Interviewer: The target is an RcnB family protein from Pseudomonadota, possibly just one domain of it. Its sequence is MGSYYAPYRNYNYRRLSIGVFLDSMFYGQRYWINDPWQYRLPEAYGPYRWVRYYDDALLVDTYTGEVVDVIYDFFW

The starting design, a helical minibinder, is SPAEDELEARMMALSQAYNAAKRKGRISPEVARLMEELQDAYADGEELDVAEFERLTREILRVVSPRDREMRRRLREFLEAVRRA

Co-folded model of the target and the binder:
Amino acid sequence: MGSYYAPYRNYNYRRLSIGVFLDSMFYGQRYWINDPWQYRLPEAYGPYRWVRYYDDALLVDTYTGEVVDVIYDFFW
Amino acid sequence: SPAEDELEARMMALSQAYNAAKRKGRISPEVARLMEELQDAYADGEELDVAEFERLTREILRVVSPRDREMRRRLREFLEAVRRA
């Protein structure tokens, strides 16, 4: 599994909760999980995208930045 | 470095203003494309590409609505920080 590089150099990992609004720097295309069924993730529809955040997988509403699902420690 | 820290603070503030404007439906497709390009360039860089940041920021300033005062303020602040870096 490839290394994760946060979009900000001084940012530290924080466990993110469903319902928080994520800075769009964190769900740019570089973080998209492009083949979620390969990871056995549910399909994302409409504005939703699965993104990598450190070792977590986040389902993000890309129109608003809202985190609508989280799978902690998904990437090891 | 203090200059890199300032630039990052301005990038965070700009991204927050952009997200707020997106939620309000105030972002044109042209601004969205350029902002995503700027955000990607910032996130990808192991080294600061100051010239690219300045170019993209100036392009966004040319196309962002003059009525989006918060976006314009954060863009100008980011541009100033880029020029000092």

Where do they meet?

Designer: The site combines the target's loop residues P7 to N10, D23 and T62 to T64 with its helical residues S24, M25, Y27, R30 and Y31. The binder faces it mainly with its first two helices. All structures and outcomes here are computed predictions, and none has been measured.

Interviewer: The first mutant has K22R and D44A. Binder K22 hydrogen-bonds to the target's T62 backbone, and binder D44 forms a salt bridge with target R30. What happens?

Designer: The modelled interface improves, and this becomes the working design. The new arginine hydrogen-bonds to target Y27, while the alanine only grazes R30. Binder D40 now pairs with R30, which may make the old bridge dispensable. Either edit could account for the gain.

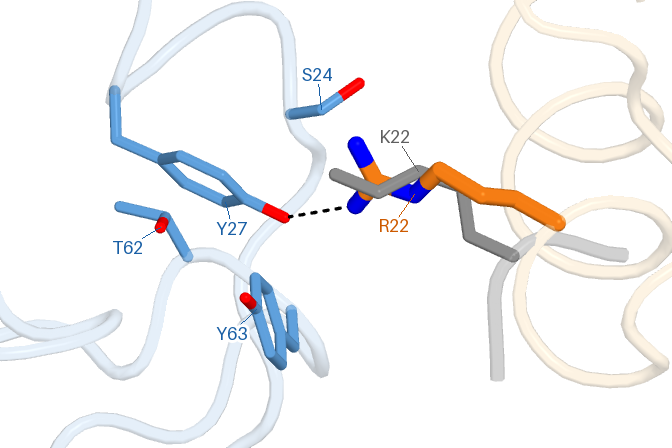
K22R beside target Y27, T62 and Y63, with the old side chain gray, the new one orange and the target's residues blue. Each close-up shows one of several predicted models, with close polar atoms joined by dashes; the text goes by what most predictions agree on, which may be fewer bonds.

Interviewer: What about N19D and D40E? In helix 1, N19 hydrogen-bonds to target S24. In helix 2, D40 holds target R30 through its backbone and a salt bridge.

Designer: The pair is expected to enhance affinity, and both edits are kept. Binder D19 bonds to both the side chain and backbone of S24, while E40 retains the bridge. A carboxylate is a good hydrogen-bond acceptor, which may outweigh sitting near the target's negative D23, though the edits' shares can't be separated.

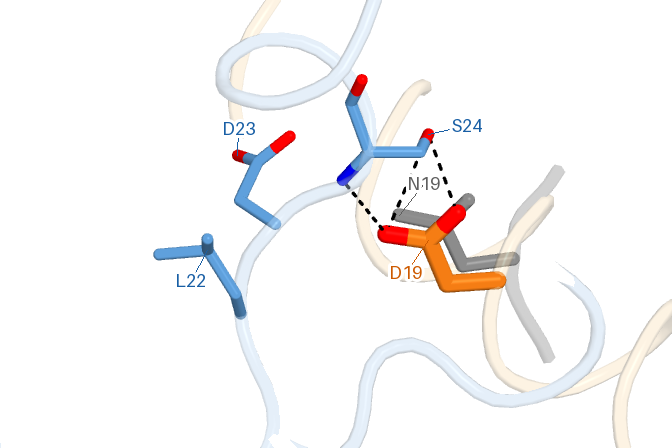
N19D with target L22, D23 and S24.

Interviewer: And K24A with E37R? Neither binder residue has a steady contact with the target.

Designer: The mutant ranks about the same, so the working design stays. The replacements make no steady contact either, which probably explains why even a charge reversal matters so little.

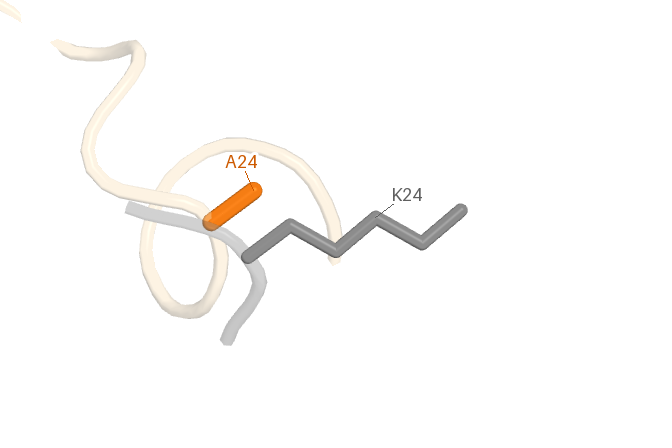
K24A, with no target residue close enough to be drawn.

Interviewer: Next come E8D, S15Y, E40P and G45P. Binder E8 lies against target Y8 and R9, hydrogen-bonding to the R9 and N10 backbone and the N10 side chain. Binder S15 grazes target Y8, D23 and M25, E40 bridges to R30, and G45 skims R9.

Designer: The modelled interface deteriorates sharply. The shorter aspartate misses the N10 side chain, and the R30 bridge disappears. New packing by the tyrosine on target M25 and binder P45 on target Y5 doesn't compensate. Proline may also distort helix 2, but no single edit can be blamed.

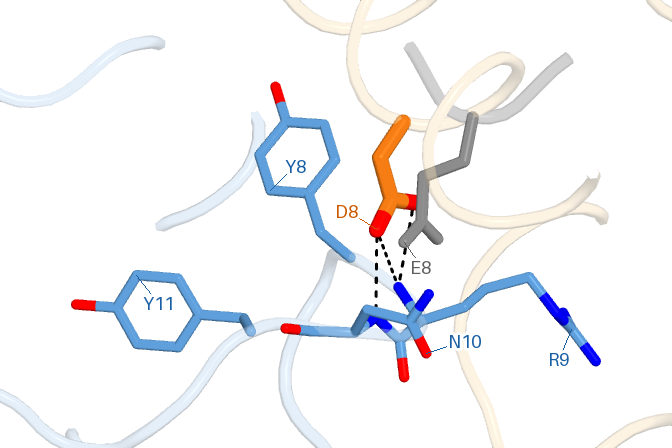
E8D with target Y8, R9, N10 and Y11.

Interviewer: How do E8Q and E40M fare, replacing the same glutamates at the target's Y8 to N10 loop and R30?

Designer: They are expected to reduce affinity greatly. The glutamine still rests on Y8 but loses the loop hydrogen bonds, and the methionine hardly reaches R30. Both have roughly glutamate's length, so the missing carboxylates are the likely cause, in unknown proportions.

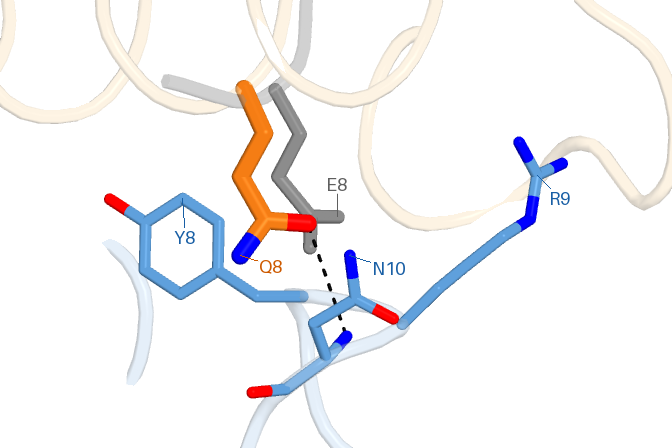
E8Q with target Y8, R9 and N10.

Interviewer: Take Q39A, A43S, G45A and E46A. Binder Q39 hydrogen-bonds to target S24 and lies against M25, and A43 sits on target P7. The two loop residues just brush target R9.

Designer: That ranks worse. The serine keeps the P7 contact, and binder S15 gains a bond to target D23, but alanine at 39 loses the S24 bond and most of the M25 packing. That loss is a plausible cause, though it isn't isolated.

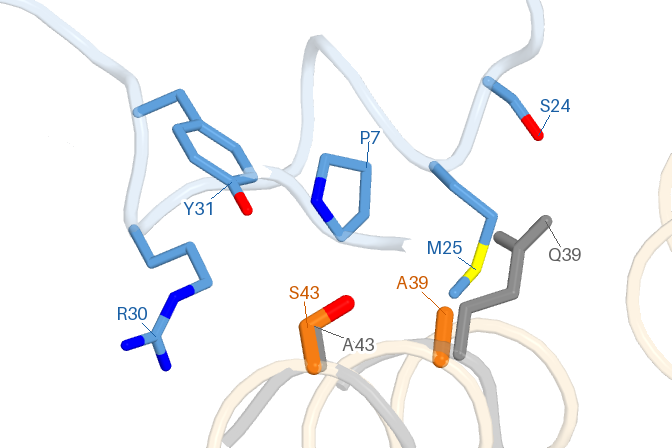
A43S and Q39A with target P7, S24, M25, R30 and Y31.

Interviewer: And R22E with L48F? In the working design, R22 hydrogen-bonds to target Y27 and the T62 and Y63 backbone, while L48 leans on target R9.

Designer: The combination is expected to hurt. Phenylalanine still meets R9, but the glutamate has no steady contact. Backbone carbonyls need a hydrogen-bond donor, which arginine supplies and glutamate cannot, so I suspect position 22.

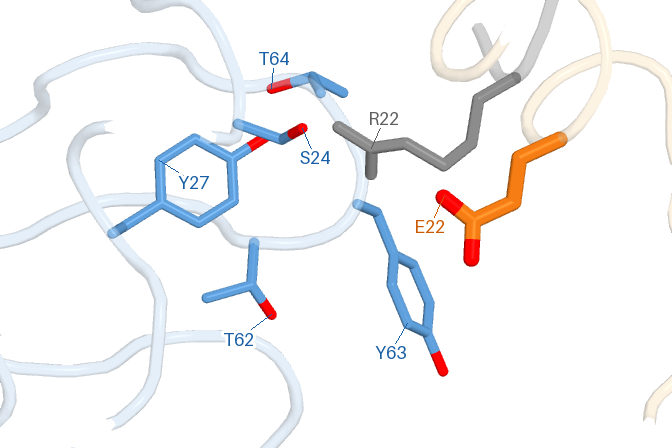
R22E with target Y27, T62, Y63 and T64.

Interviewer: What of R23Q and Y42E? Binder R23 rests against target F21 and T64, and Y42 covers target M25.

Designer: This mutant ranks far worse, and the prediction can't place it reliably, so new contacts are unknown. Trading an aromatic ring for a charge beside a greasy methionine could be costly, as could shortening the arginine.

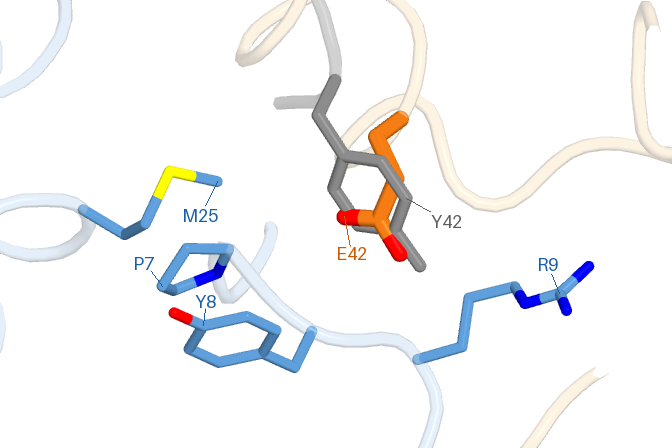
Y42E with target P7, Y8, R9 and M25.

Interviewer: Now M12N, R23N, Q39I and E40W. In the same order, the old binder residues touch target Y8, F21 and T64, S24 and M25, and R30.

Designer: Predicted affinity drops steeply, with no dependable binding arrangement. The edits remove a hydrophobic partner for Y8, a long side chain, a hydrogen-bonding amide and a salt-bridging acid all at once. Any of those could matter.

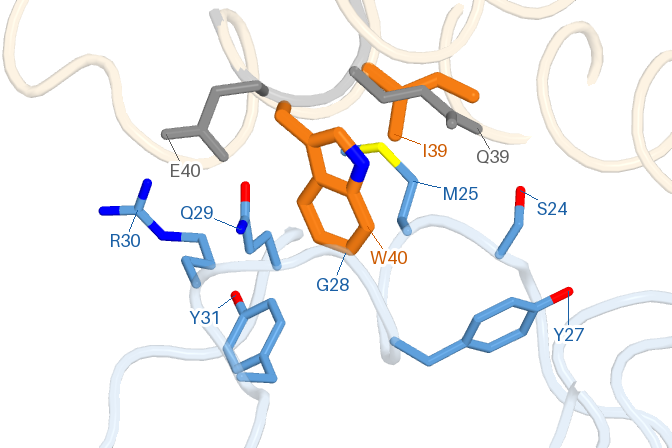
E40W and Q39I, laid onto the earlier design's pose, with target S24, M25, Y27 and R30.

Interviewer: How about E8R and A43Y, where the glutamate bonds to the target's R9 and N10 and the alanine sits on target P7?

Designer: They are expected to hurt badly, and the binder's position becomes uncertain. Arginine puts a donor where an acceptor served, and a positive charge near target R9. Tyrosine may simply be too large for the space beside P7.

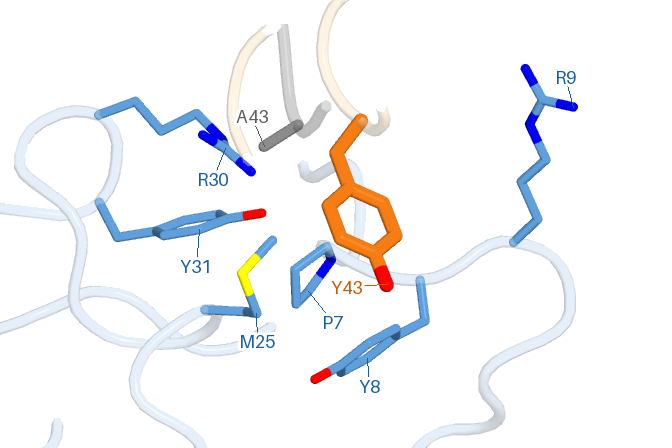
A43Y with target P7, Y8, R9, M25 and R30.

Interviewer: Consider M11I and Y42W. Both binder residues lie against target M25.

Designer: Expected affinity is essentially unchanged, so neither is adopted. Both replacements still cover M25. The tryptophan adds a hydrogen bond to the target's P7 backbone, while binder A43 loses its packing there. M25 seems to accept hydrophobic neighbours of different shapes.

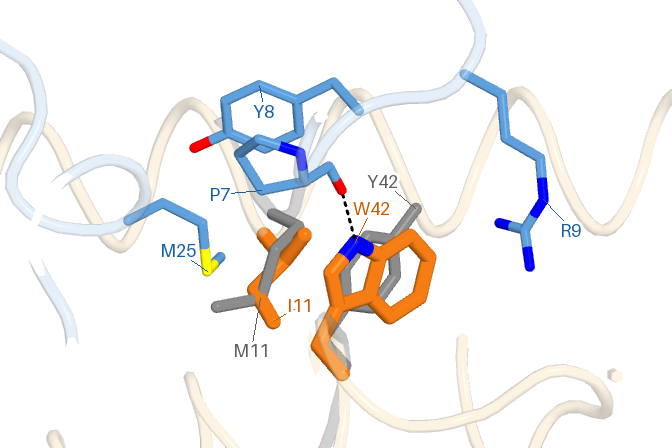
Y42W and M11I with target P7, Y8, R9 and M25.

Interviewer: Then M12L, D19W, R22V and R23W, all in helix 1? The old residues contact, in turn, target Y8, S24, Y27 with T62 and Y63, and F21 with T64.

Designer: The ranking falls a long way, and no trustworthy complex emerges. Tryptophan and valine can't reproduce the hydrogen bonds from binder positions 19 and 22, and the added bulk may crowd the surface. The conservative M12L can't be judged in that company.

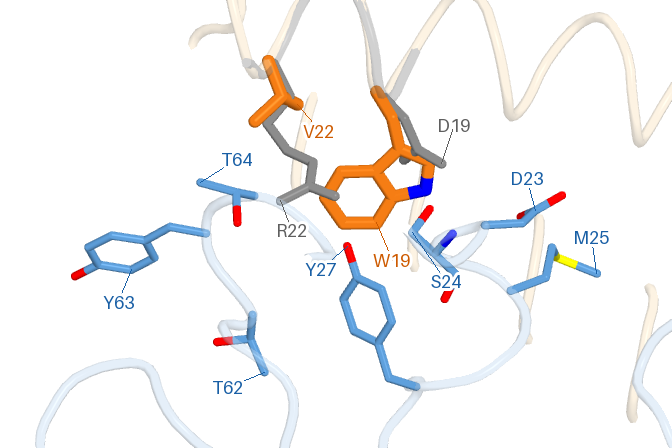
D19W and R22V, laid onto the earlier design's pose, with target D23, S24, Y27, T62 and Y63.

Interviewer: What happens with M11L, S15T, R76E and R84K? Binder M11 touches target M25, and S15 only skims Y8, D23 and M25. The two arginines, in helix 4, have no steady target contact.

Designer: The modelled interface improves, making this the working design. Leucine keeps the M25 contact, and threonine now packs against target D23 and M25, perhaps because its extra methyl fills a gap. Binder R23 gains a backbone hydrogen bond to target Y63, and E40 adds packing against R30. The helix 4 positions remain out of contact, so helix 1 is the likelier source, though no edit is tested alone.

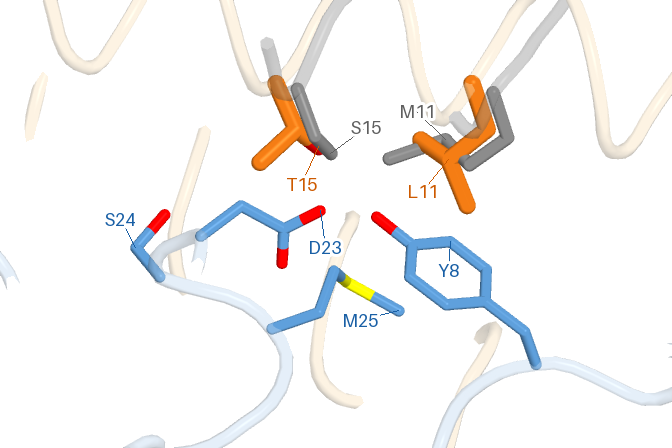
S15T and M11L with target Y8, D23, S24 and M25.

Interviewer: And A44V with L48I? Binder A44 grazes target R30, and L48 rests on target R9.

Designer: These are expected to reduce affinity. The valine and binder A43 both pack against R30, but the isoleucine loses steady contact with R9. Branching close to the backbone may cost reach at 48, and valine also suits a helix less well than alanine.

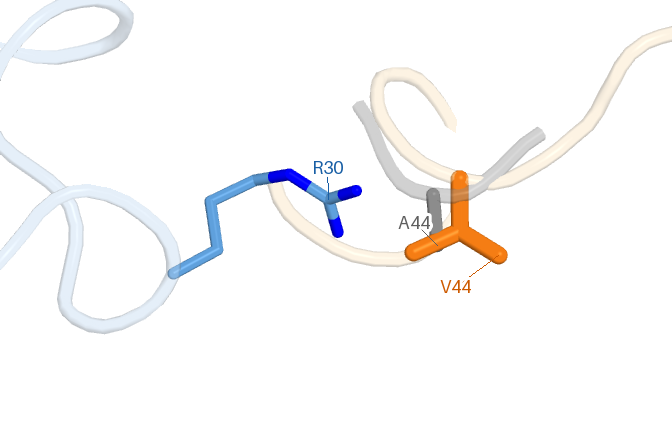
A44V with target R30.

Interviewer: What about D19N and A43D? Binder D19 bonds to the side chain and backbone of target S24, and A43 touches target P7.

Designer: The mutant ranks far worse and has no reliable placement. Asparagine at 19 was compatible with the starting complex, so suspicion falls more on A43D, which presses a charge against a nonpolar proline ring. That remains an inference.

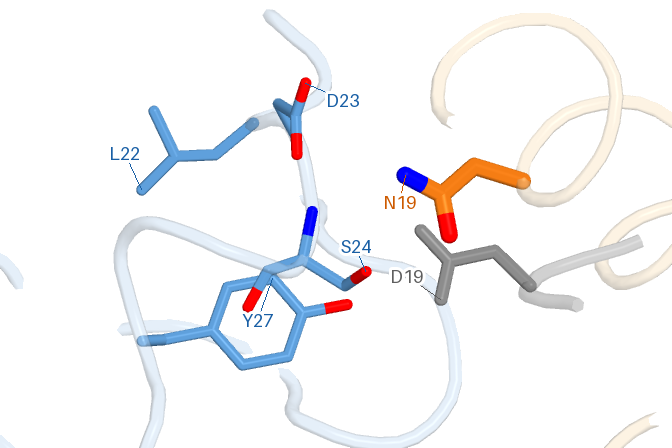
D19N with target L22, D23, S24 and Y27.

Interviewer: Take R22K and F53L. Binder R22 bonds to target Y27, T62 and Y63, while F53, in helix 3, has no steady target contact.

Designer: The ranking hardly moves, and the working design stands. Lysine keeps the Y27 and T62 bonds, and the leucine stays out of contact. Binder T15 loses its packing, while L11 gains some on target Y8. Either long, positive donor seems to serve at 22, which cautions against crediting K22R alone for the earlier gain.

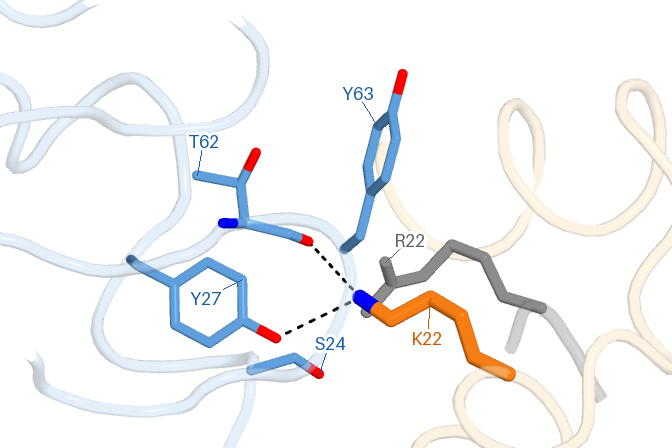
R22K with target S24, Y27, T62 and Y63.

Interviewer: Which design is best overall?

Designer: The one carrying M11L, S15T, N19D, K22R, D40E, D44A, R76E and R84K. It ranks far better than the start, and its interface is predicted with confidence. Its sequence is SPAEDELEARLMALTQAYDAARRKGRISPEVARLMEELQEAYAAGEELDVAEFERLTREILRVVSPRDREMRRRLEEFLEAVRKA

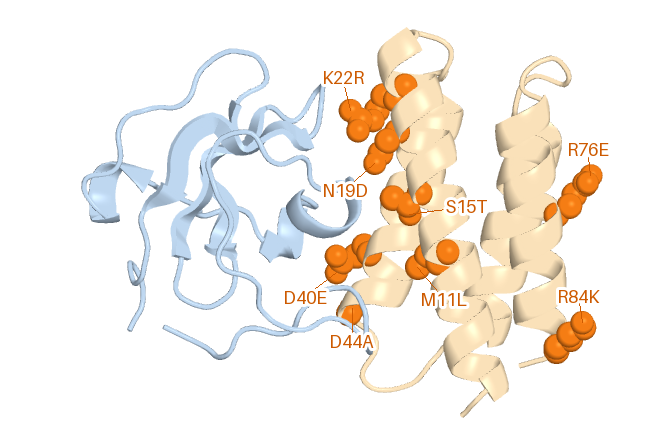
The final complex, with the target pale blue, the binder pale orange and the side chains that differ from the start as orange spheres.

Interviewer: So what does this target want from a binder?

Designer: The predictions favor hydrophobic packing around target M25 and Y8, bordered by well-matched polar groups. On the binder, that means nonpolar side chains at 11 and 12, threonine at 15 and an aromatic ring at 42. A small residue at 43 suits target P7, and leucine at 48 reaches target R9.

For the polar contacts, they favor glutamate at 8 for the target's R9 and N10, aspartate at 19 and glutamine at 39 for S24, and an acid at 40 for R30. Arginine or lysine at 22 serves target Y27 and the T62 backbone, with arginine at 23 lying against T64.

Because the edits came in groups, the cautions are tentative. The predictions argue against replacing the glutamate at 8, removing the acid at 40, putting an acid at 22, 42 or 43, or adding large rings at 19, 23 or 43.